Reshaping a minibinder for a sugar epimerase

The surface this binder covers is made mostly of loops, with some strand edges and the final residues of the chain, and it mixes greasy side chains with polar groups. It belongs to dTDP-4-dehydrorhamnose 3,5-epimerase from Bacillota. All structures and binding outcomes here come from computation, and none has been measured.

The target sequence: MDKLTVLYDVGGINGLCIIECRCFEDRRENLYETYNRQELIKKGLVAKFVQDNEAYSRKGVLRGFGVNTNVPQAKLIRVLSGKIFDVVIDLRPNSKTFMNSFSINLSASNKKQLYIPEGFGHAYLALEDSKVLFKVTAHFVPGDEIGFSWNSKAFNVNWPLSANEIIFSDKDRENPEFDIAMVM

The 72-residue starting binder: KLLRWWLKWFFGGKVDEDEIDELIDAFKRAVSTNNPSDIDALFNLARKYFGESGDDEAFDQFKDFVRRFLDR

Computed backbone of the complex, before any changes:
Amino acid sequence: MDKLTVLYDVGGINGLCIIECRCFEDRRENLYETYNRQELIKKGLVAKFVQDNEAYSRKGVLRGFGVNTNVPQAKLIRVLSGKIFDVVIDLRPNSKTFMNSFSINLSASNKKQLYIPEGFGHAYLALEDSKVLFKVTAHFVPGDEIGFSWNSKAFNVNWPLSANEIIFSDKDRENPEFDIAMVM
Amino acid sequence: KLLRWWLKWFFGGKVDEDEIDELIDAFKRAVSTNNPSDIDALFNLARKYFGESGDDEAFDQFKDFVRRFLDR
Repeated sequence: MDKLTVLYDVGGINGLCIIECRCFEDRRENLYETYNRQELIKKGLVAKFVQDNEAYSRKGVLRGFGVNTNVPQAKLIRVLSGKIFDVVIDLRPNSKTFMNSFSINLSASNKKQLYIPEGFGHAYLALEDSKVLFKVTAHFVPGDEIGFSWNSKAFNVNWPLSANEIIFSDKDRENPEFDIAMVM
Repeated sequence: KLLRWWLKWFFGGKVDEDEIDELIDAFKRAVSTNNPSDIDALFNLARKYFGESGDDEAFDQFKDFVRRFLDR
């Protein structure tokens, strides 16, 4: 029985994956594998992660949207404590699902992970005080991220908190509305 | 920045920065005017950089991408 299970093309979006962990548990403790490169390669996840980032977000904090452009990143998102509402937007111009969104709750209790290919916009909203681990396939490059408003109408995201319950950075508060026509 | 990123998605490795600038200008003209001759000029330019020797799939994907901007 596999310790890691991959759900492929979630939301009908090619390459977007959920990873589920088999947890072994008794009265004292639990133990589970969250990352095994060889096993993930066998399942078609060939991403080469080069950096781990850990973030703490208080309940109500929203980060995003952002997309890495000149130095693209794939990401594997895992919640160490708490719970987040994680949202991705397919921004790959050759994708059949261009501009489709997908959302999922990731939590310490459900142990789910989201694999996000290159070319996606990404945001999350902390539904509890949360510690979040990001494995990424490229090192940070200042200025390479394009930001978009969390509530851009084009994305049709159903956020589980109202705007007055959400805490933004100045940058994220000032992100412009995403409109495909605005490239002109 | 966004359009340049998307055009590099299709044409990266096939074109230099001046050629990307040319593609941006042709793209903006085609979408702004929605004129068949401007659209044809864009697609002729794009076909030149894709070549005919391989697979028409990438060119078809680019045409589909452009069409998303032509419908208003």

Each candidate adds mutations to the current lead, initially this binder, and is compared with it. Mutated residues are always the binder's, and the residues they touch are the target's.

Is p.Lys1Asp + p.Trp9Arg + p.Lys28Arg a favourable change? Lys1 touches target Gly143 and Ile146, Trp9 lies against Arg92, Pro93 and Gly119 while hydrogen-bonding to Asn94, and Lys28 meets Met184. No, the prediction is unfavourable. Arg9 keeps only Pro93, and the other two barely reach the target. Losing the broad indole ring may contribute.

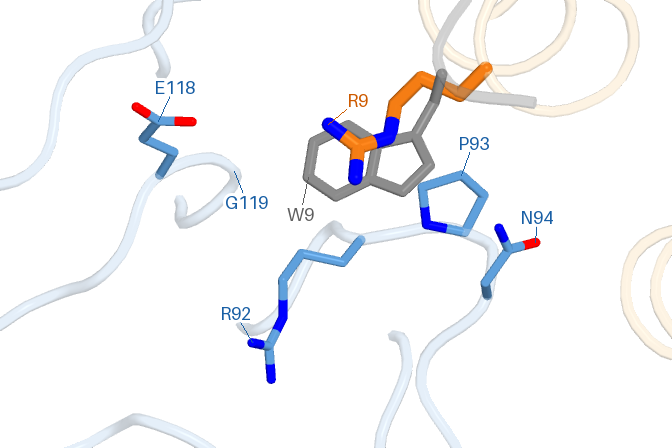
p.Trp9Arg beside target Arg92, Pro93 and Asn94, with the old side chain gray, the new one orange and the target blue. Dashes in these pictures mark polar contacts in a single prediction; the text counts only contacts that most of the models share.

What happens to binding with p.Leu2Val + p.Trp5Val + p.Phe10Leu? In the first helix, Leu2 nestles against target Ile146, Phe148, Phe178 and Val183. Trp5 covers Val67, Thr69, Leu91 and Gly119, and Phe10 meets Pro93 and Asn94. Predicted binding deteriorates sharply, with no reliable placement. Shrinking all three probably removes too much hydrophobic surface.

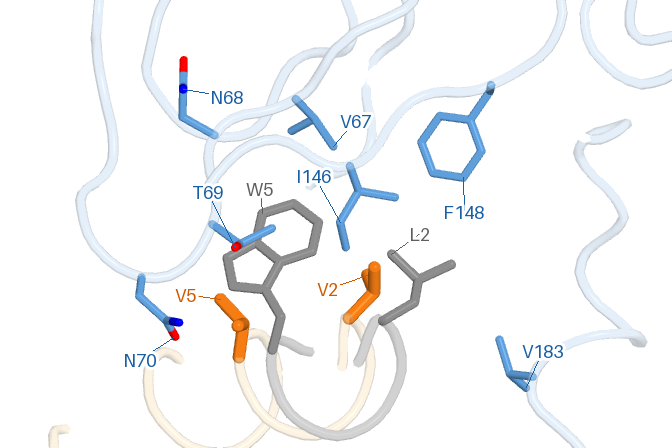
p.Leu2Val and p.Trp5Val overlaid on the lead's pose, near target Val67, Thr69 and Ile146.

Assume p.Trp5Asn + p.Lys28Met + p.Arg68Phe is introduced: is binding predicted to drop? Trp5 hydrogen-bonds to the backbone of target Thr69, Lys28 touches Met184, and Arg68 bonds to the Ser95 backbone and leans on Phe98. Yes, steeply, and the pose becomes uncertain. A small polar asparagine may be a poor cover for Val67 and Leu91.

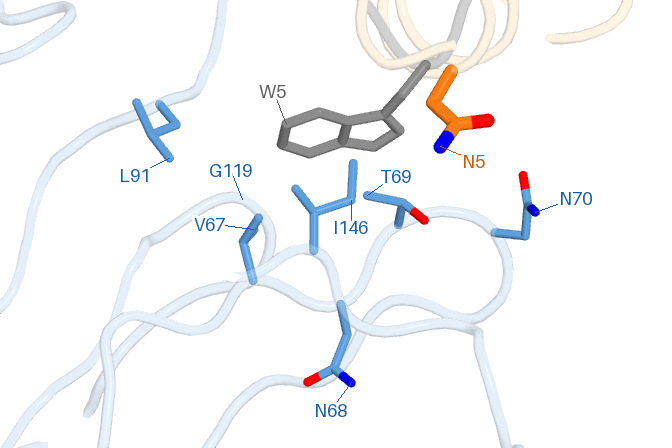
p.Trp5Asn overlaid on the lead's pose, near target Val67, Thr69 and Leu91.

What happens to affinity with p.Leu2Lys + p.Phe65Asp + p.Phe69Met? Leu2 occupies its greasy patch, while in the fourth helix Phe65 rests on target Pro93 and Phe98, and Phe69 on Ile180 and Val183. Predicted affinity falls a long way, and no convincing complex forms. Burying two charges against nonpolar side chains is likely costly.

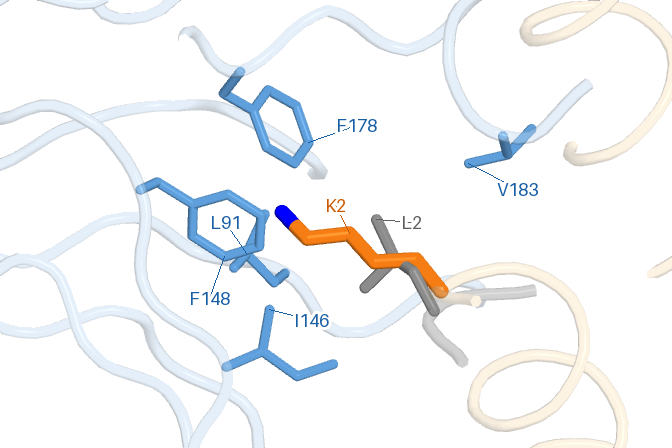
p.Leu2Lys overlaid on the lead's pose, near target Ile146, Phe148 and Phe178.

Does p.Leu3Ile + p.Phe65Tyr + p.Phe69Leu gain affinity? Leu3 grazes target Val183, and the two phenylalanines span the stretch from Pro93 to Val183. No, it greatly reduces predicted affinity, leaving the pose in doubt. Such conservative swaps may matter because this patch needs a close match in shape.

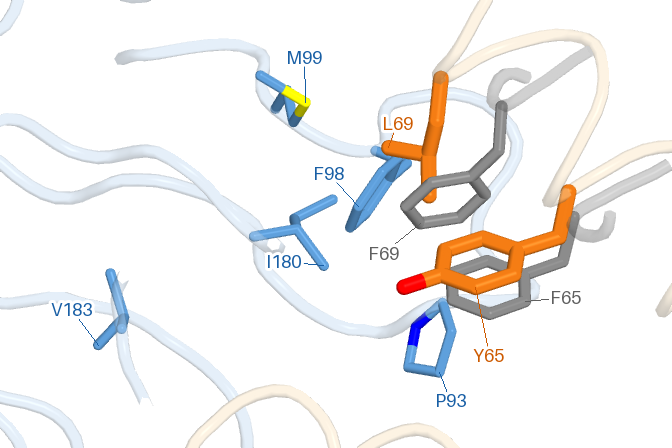
p.Phe69Leu and p.Phe65Tyr near target Pro93, Phe98, Ile180 and Val183.

Is p.Phe27His + p.Gln61Leu + p.Phe65Ile favourable? Phe27 brushes target Met184, Gln61 touches Asn94, and Phe65 lies on Pro93 and Phe98. No, it is predicted to be strongly unfavourable, with no dependable pose. Aspartate, tyrosine and isoleucine at 65 have all accompanied large losses, suggesting a need for a flat, wholly nonpolar ring.

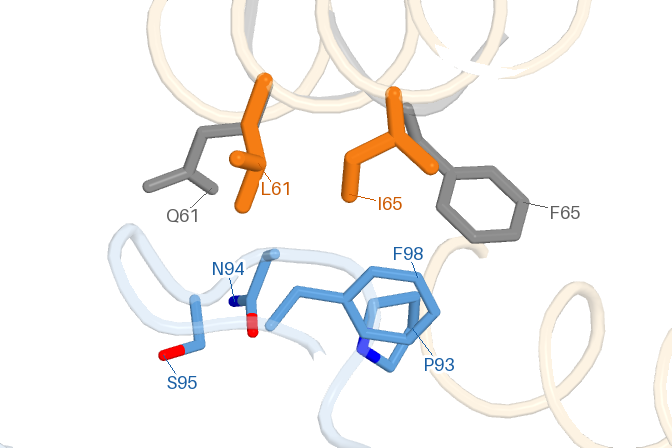
p.Phe65Ile and p.Gln61Leu overlaid on the lead's pose, near target Pro93, Asn94 and Phe98.

How does binding respond to p.Trp6Met + p.Trp9Val + p.Gln61Tyr? Trp6 bonds to the backbone of target Leu91 and contacts Pro93, Phe98, Phe178 and Val183, while Trp9 and Gln61 both reach Asn94. Binding probably deteriorates, according to the prediction. Met6 loses Leu91 and Phe178, and Val9 keeps only Pro93. Tyr61 adds Lys96 and binder Leu3 engages Val183, apparently too little to replace both rings and their hydrogen bonds.

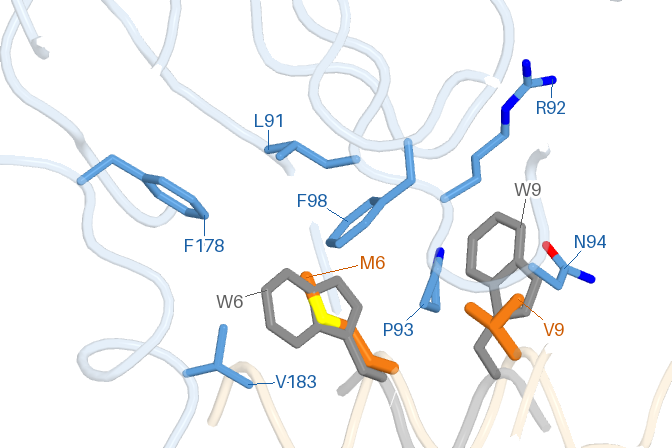
p.Trp6Met and p.Trp9Val near target Leu91, Pro93, Asn94 and Phe98.

Suppose the binder carries p.Trp5Phe + p.Trp6Phe + p.Gln61Gly: is binding predicted to drop? The tryptophans bond to the backbones of target Thr69 and Leu91, and Gln61 meets Asn94. Yes, it is. Both bonds vanish, although Phe5 retains Val67 and Thr69, and Phe6 retains Pro93, Phe98 and Val183. Gly61 loses contact and may also loosen its helix, so the cause is ambiguous.

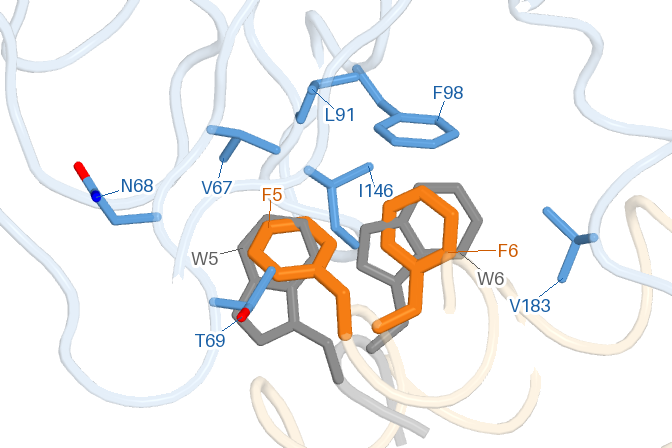
p.Trp6Phe and p.Trp5Phe near target Val67, Thr69, Leu91 and Phe98.

What does p.Phe10Ile + p.Phe27Arg + p.Val31Leu do to affinity? Phe10 lies on target Pro93 and Asn94, while Phe27 and Val31, in the second helix, border Met184. Computed affinity falls heavily, and the binder finds no trustworthy position. Losing the ring at 10 could be responsible, as could a charge disturbing the binder's own packing at 27.

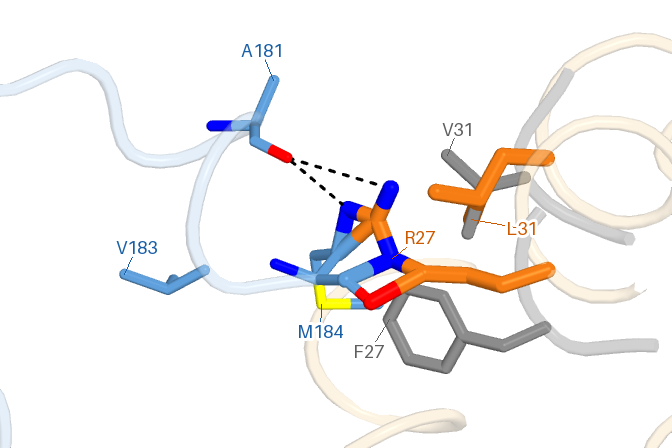
p.Phe27Arg and p.Val31Leu near target Ala181, Val183 and Met184.

Is p.Phe27Leu + p.Arg68Lys + p.Phe69Tyr a gain in affinity? Phe27 skims target Met184, Arg68 holds Ser95 and Phe98, and Phe69 touches Ile180 and Val183. No, predicted affinity is reduced. Leu27 settles onto Met184, but Lys68 loses the hydrogen bond and hardly touches either partner, while Tyr69 trades Val183 for Met184. A looser fourth helix interface is a plausible cause.

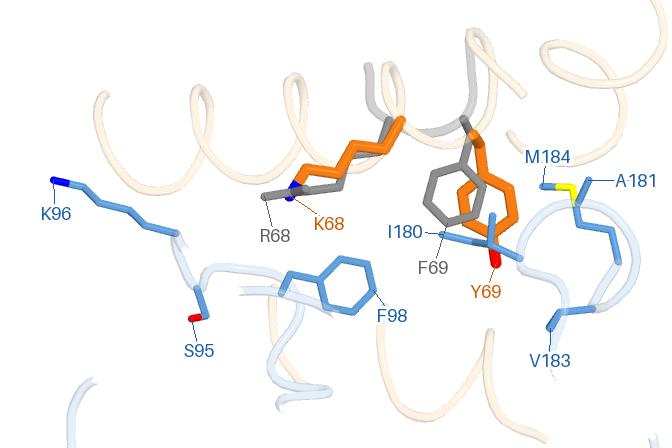
p.Phe69Tyr and p.Arg68Lys near target Ser95, Phe98, Ile180 and Val183.

Is p.Ala41Glu + p.Asn44Asp + p.Arg68Tyr a favourable change? Ala41 and Asn44, in the third helix, have no lasting target contact, and Arg68 meets Ser95 and Phe98. Yes, the prediction is favourable, and this candidate becomes the current lead. Tyr68 gives up the Ser95 bond but spreads over Phe98, Met99 and Ile180, a greasy surface that should suit a ring. The new acids stay off the interface, though an indirect contribution remains possible.

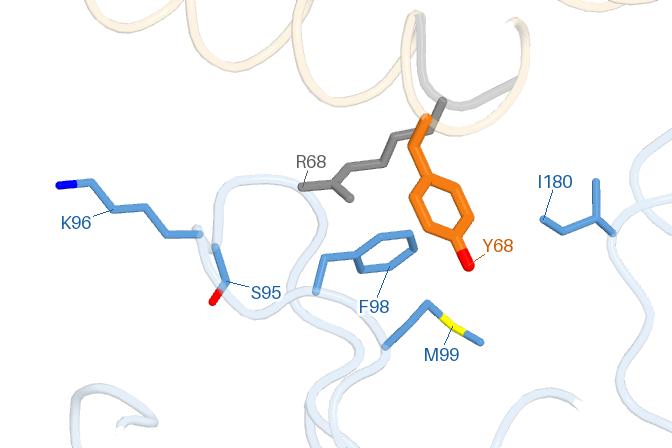
p.Arg68Tyr near target Ser95, Phe98, Met99 and Ile180.

What happens to binding with p.Lys1Ser + p.Trp5Phe + p.Trp6Phe? Lys1 and both tryptophans hydrogen-bond to the target backbone, at Gly143, Thr69 and Leu91 respectively. Predicted binding improves, and these mutations join the current lead. Ser1 makes little contact, Phe5 keeps Thr69, and Phe6 fits against Leu91, Pro93, Phe98 and Val183. Binder Leu2 trades Phe148 for Met182 and Val183, and Leu3 forms a backbone hydrogen bond with Val183, so the helix may sit closer to the target's tail. The same phenylalanines lost ground alongside Gly61 in the earlier background, so their value seems to depend on context.

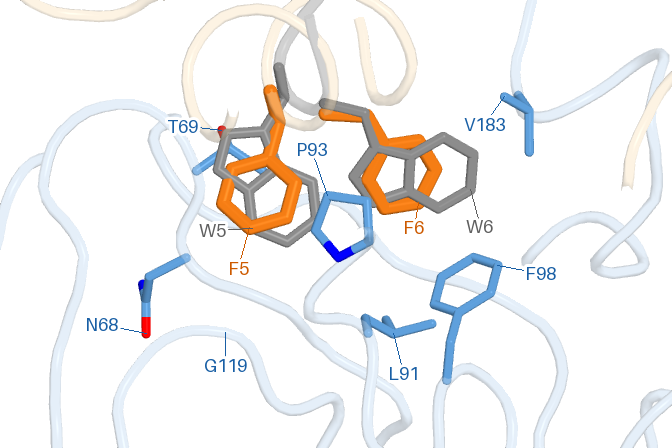
p.Trp6Phe and p.Trp5Phe near target Thr69, Leu91, Pro93 and Val183.

Assume p.Phe10Leu + p.Ser37Ala + p.Arg47Lys is introduced: is binding predicted to drop? Only Phe10 has steady partners, target Pro93 and Asn94. Yes, severely, and the placement becomes unreliable. Every candidate replacing Phe10 has fared this way, which suggests that branched aliphatic side chains cannot match its flat face against the proline.

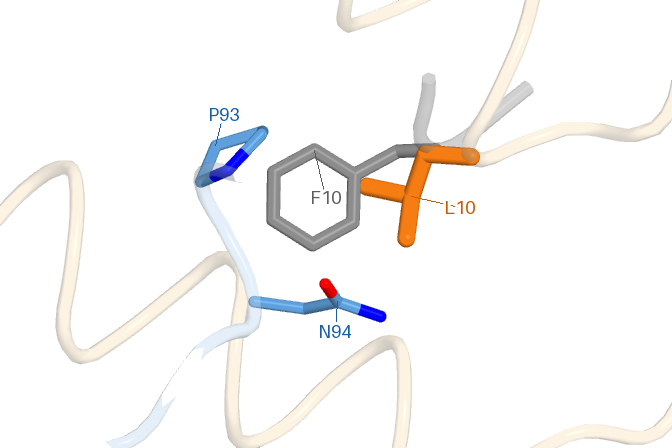
p.Phe10Leu overlaid on the lead's pose, near target Pro93 and Asn94.

What happens to affinity with p.Phe5Tyr + p.Phe6Met + p.Trp9Tyr? Phe5 touches target Thr69, Phe6 spans Leu91, Pro93, Phe98 and Val183, and Trp9 now reaches Glu118 besides its original partners. Predicted affinity falls substantially. Tyr5 keeps Thr69, but Met6 loses Leu91 and Val183, and Tyr9 holds only Arg92 and Pro93, without the Asn94 bond. Thinner coverage at 6 and 9 probably explains the loss.

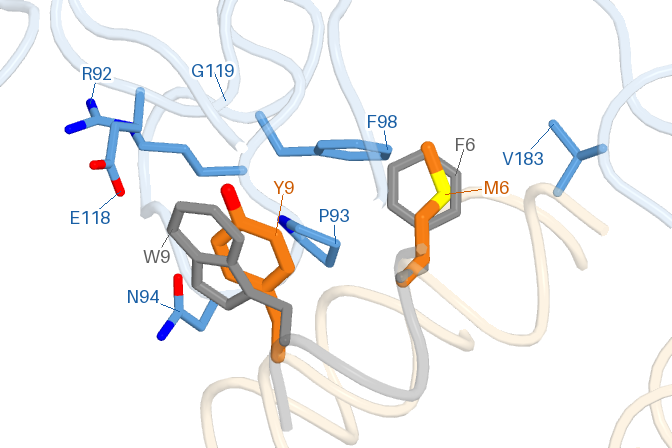
p.Trp9Tyr and p.Phe6Met near target Arg92, Pro93, Asn94 and Phe98.

Does p.Asp56Glu + p.Ala58Met + p.Asp64Arg gain affinity? None of these fourth-helix residues touches the target steadily. No, predicted affinity is essentially unchanged, and the current lead stays. Met58 grazes target Asn94 and binder Gln61 gains a hydrogen bond to it, but Glu56 and Arg64 remain clear, which probably limits the effect.

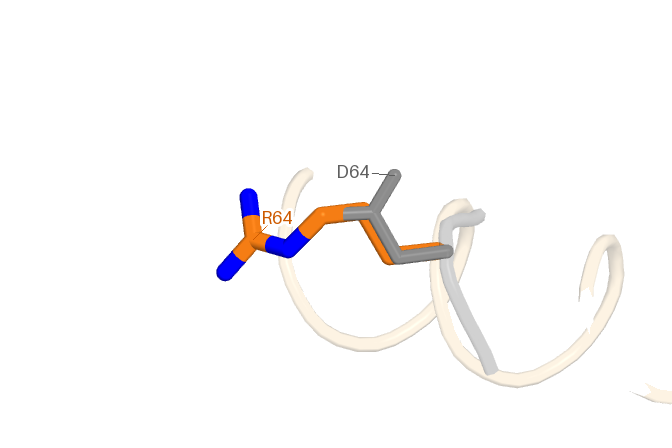
p.Asp64Arg, with no target residue close enough to draw.

The best design overall carries p.Lys1Ser + p.Trp5Phe + p.Trp6Phe + p.Ala41Glu + p.Asn44Asp + p.Arg68Tyr. It is predicted to bind far better than the starting binder, with a confidently modelled interface.

Its sequence: SLLRFFLKWFFGGKVDEDEIDELIDAFKRAVSTNNPSDIDELFDLARKYFGESGDDEAFDQFKDFVRYFLDR

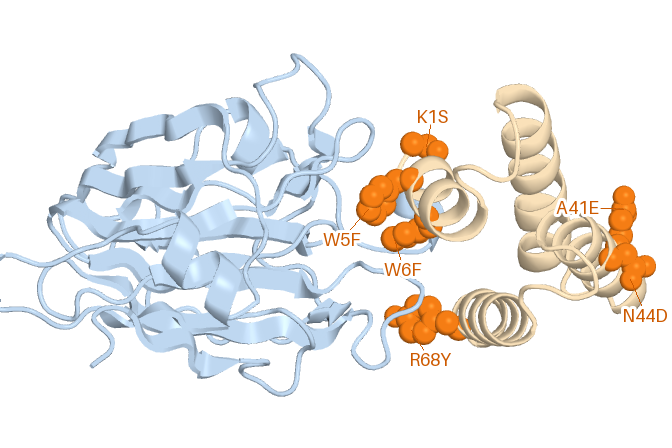
The whole final complex, with the target pale blue, the binder pale orange and the side chains that differ from the start as orange spheres.

Because mutations always came in groups, the preferences at individual positions are inferences. The predictions favor aromatic cover around target Pro93 and Phe98: phenylalanine at binder positions 6, 10 and 65, tryptophan at 9 to reach Asn94, and tyrosine at 68 to extend onto Met99. They also favor a ring at binder position 5 against target Thr69, and nonpolar Leu2, Leu3, Phe27, Val31 and Phe69 around target Val183 and Met184. They disfavor charges at binder positions 2 and 65, small side chains at 5, methionine at 6, and replacements for Trp9, Phe10, Phe65 or Phe69, even ones that look conservative.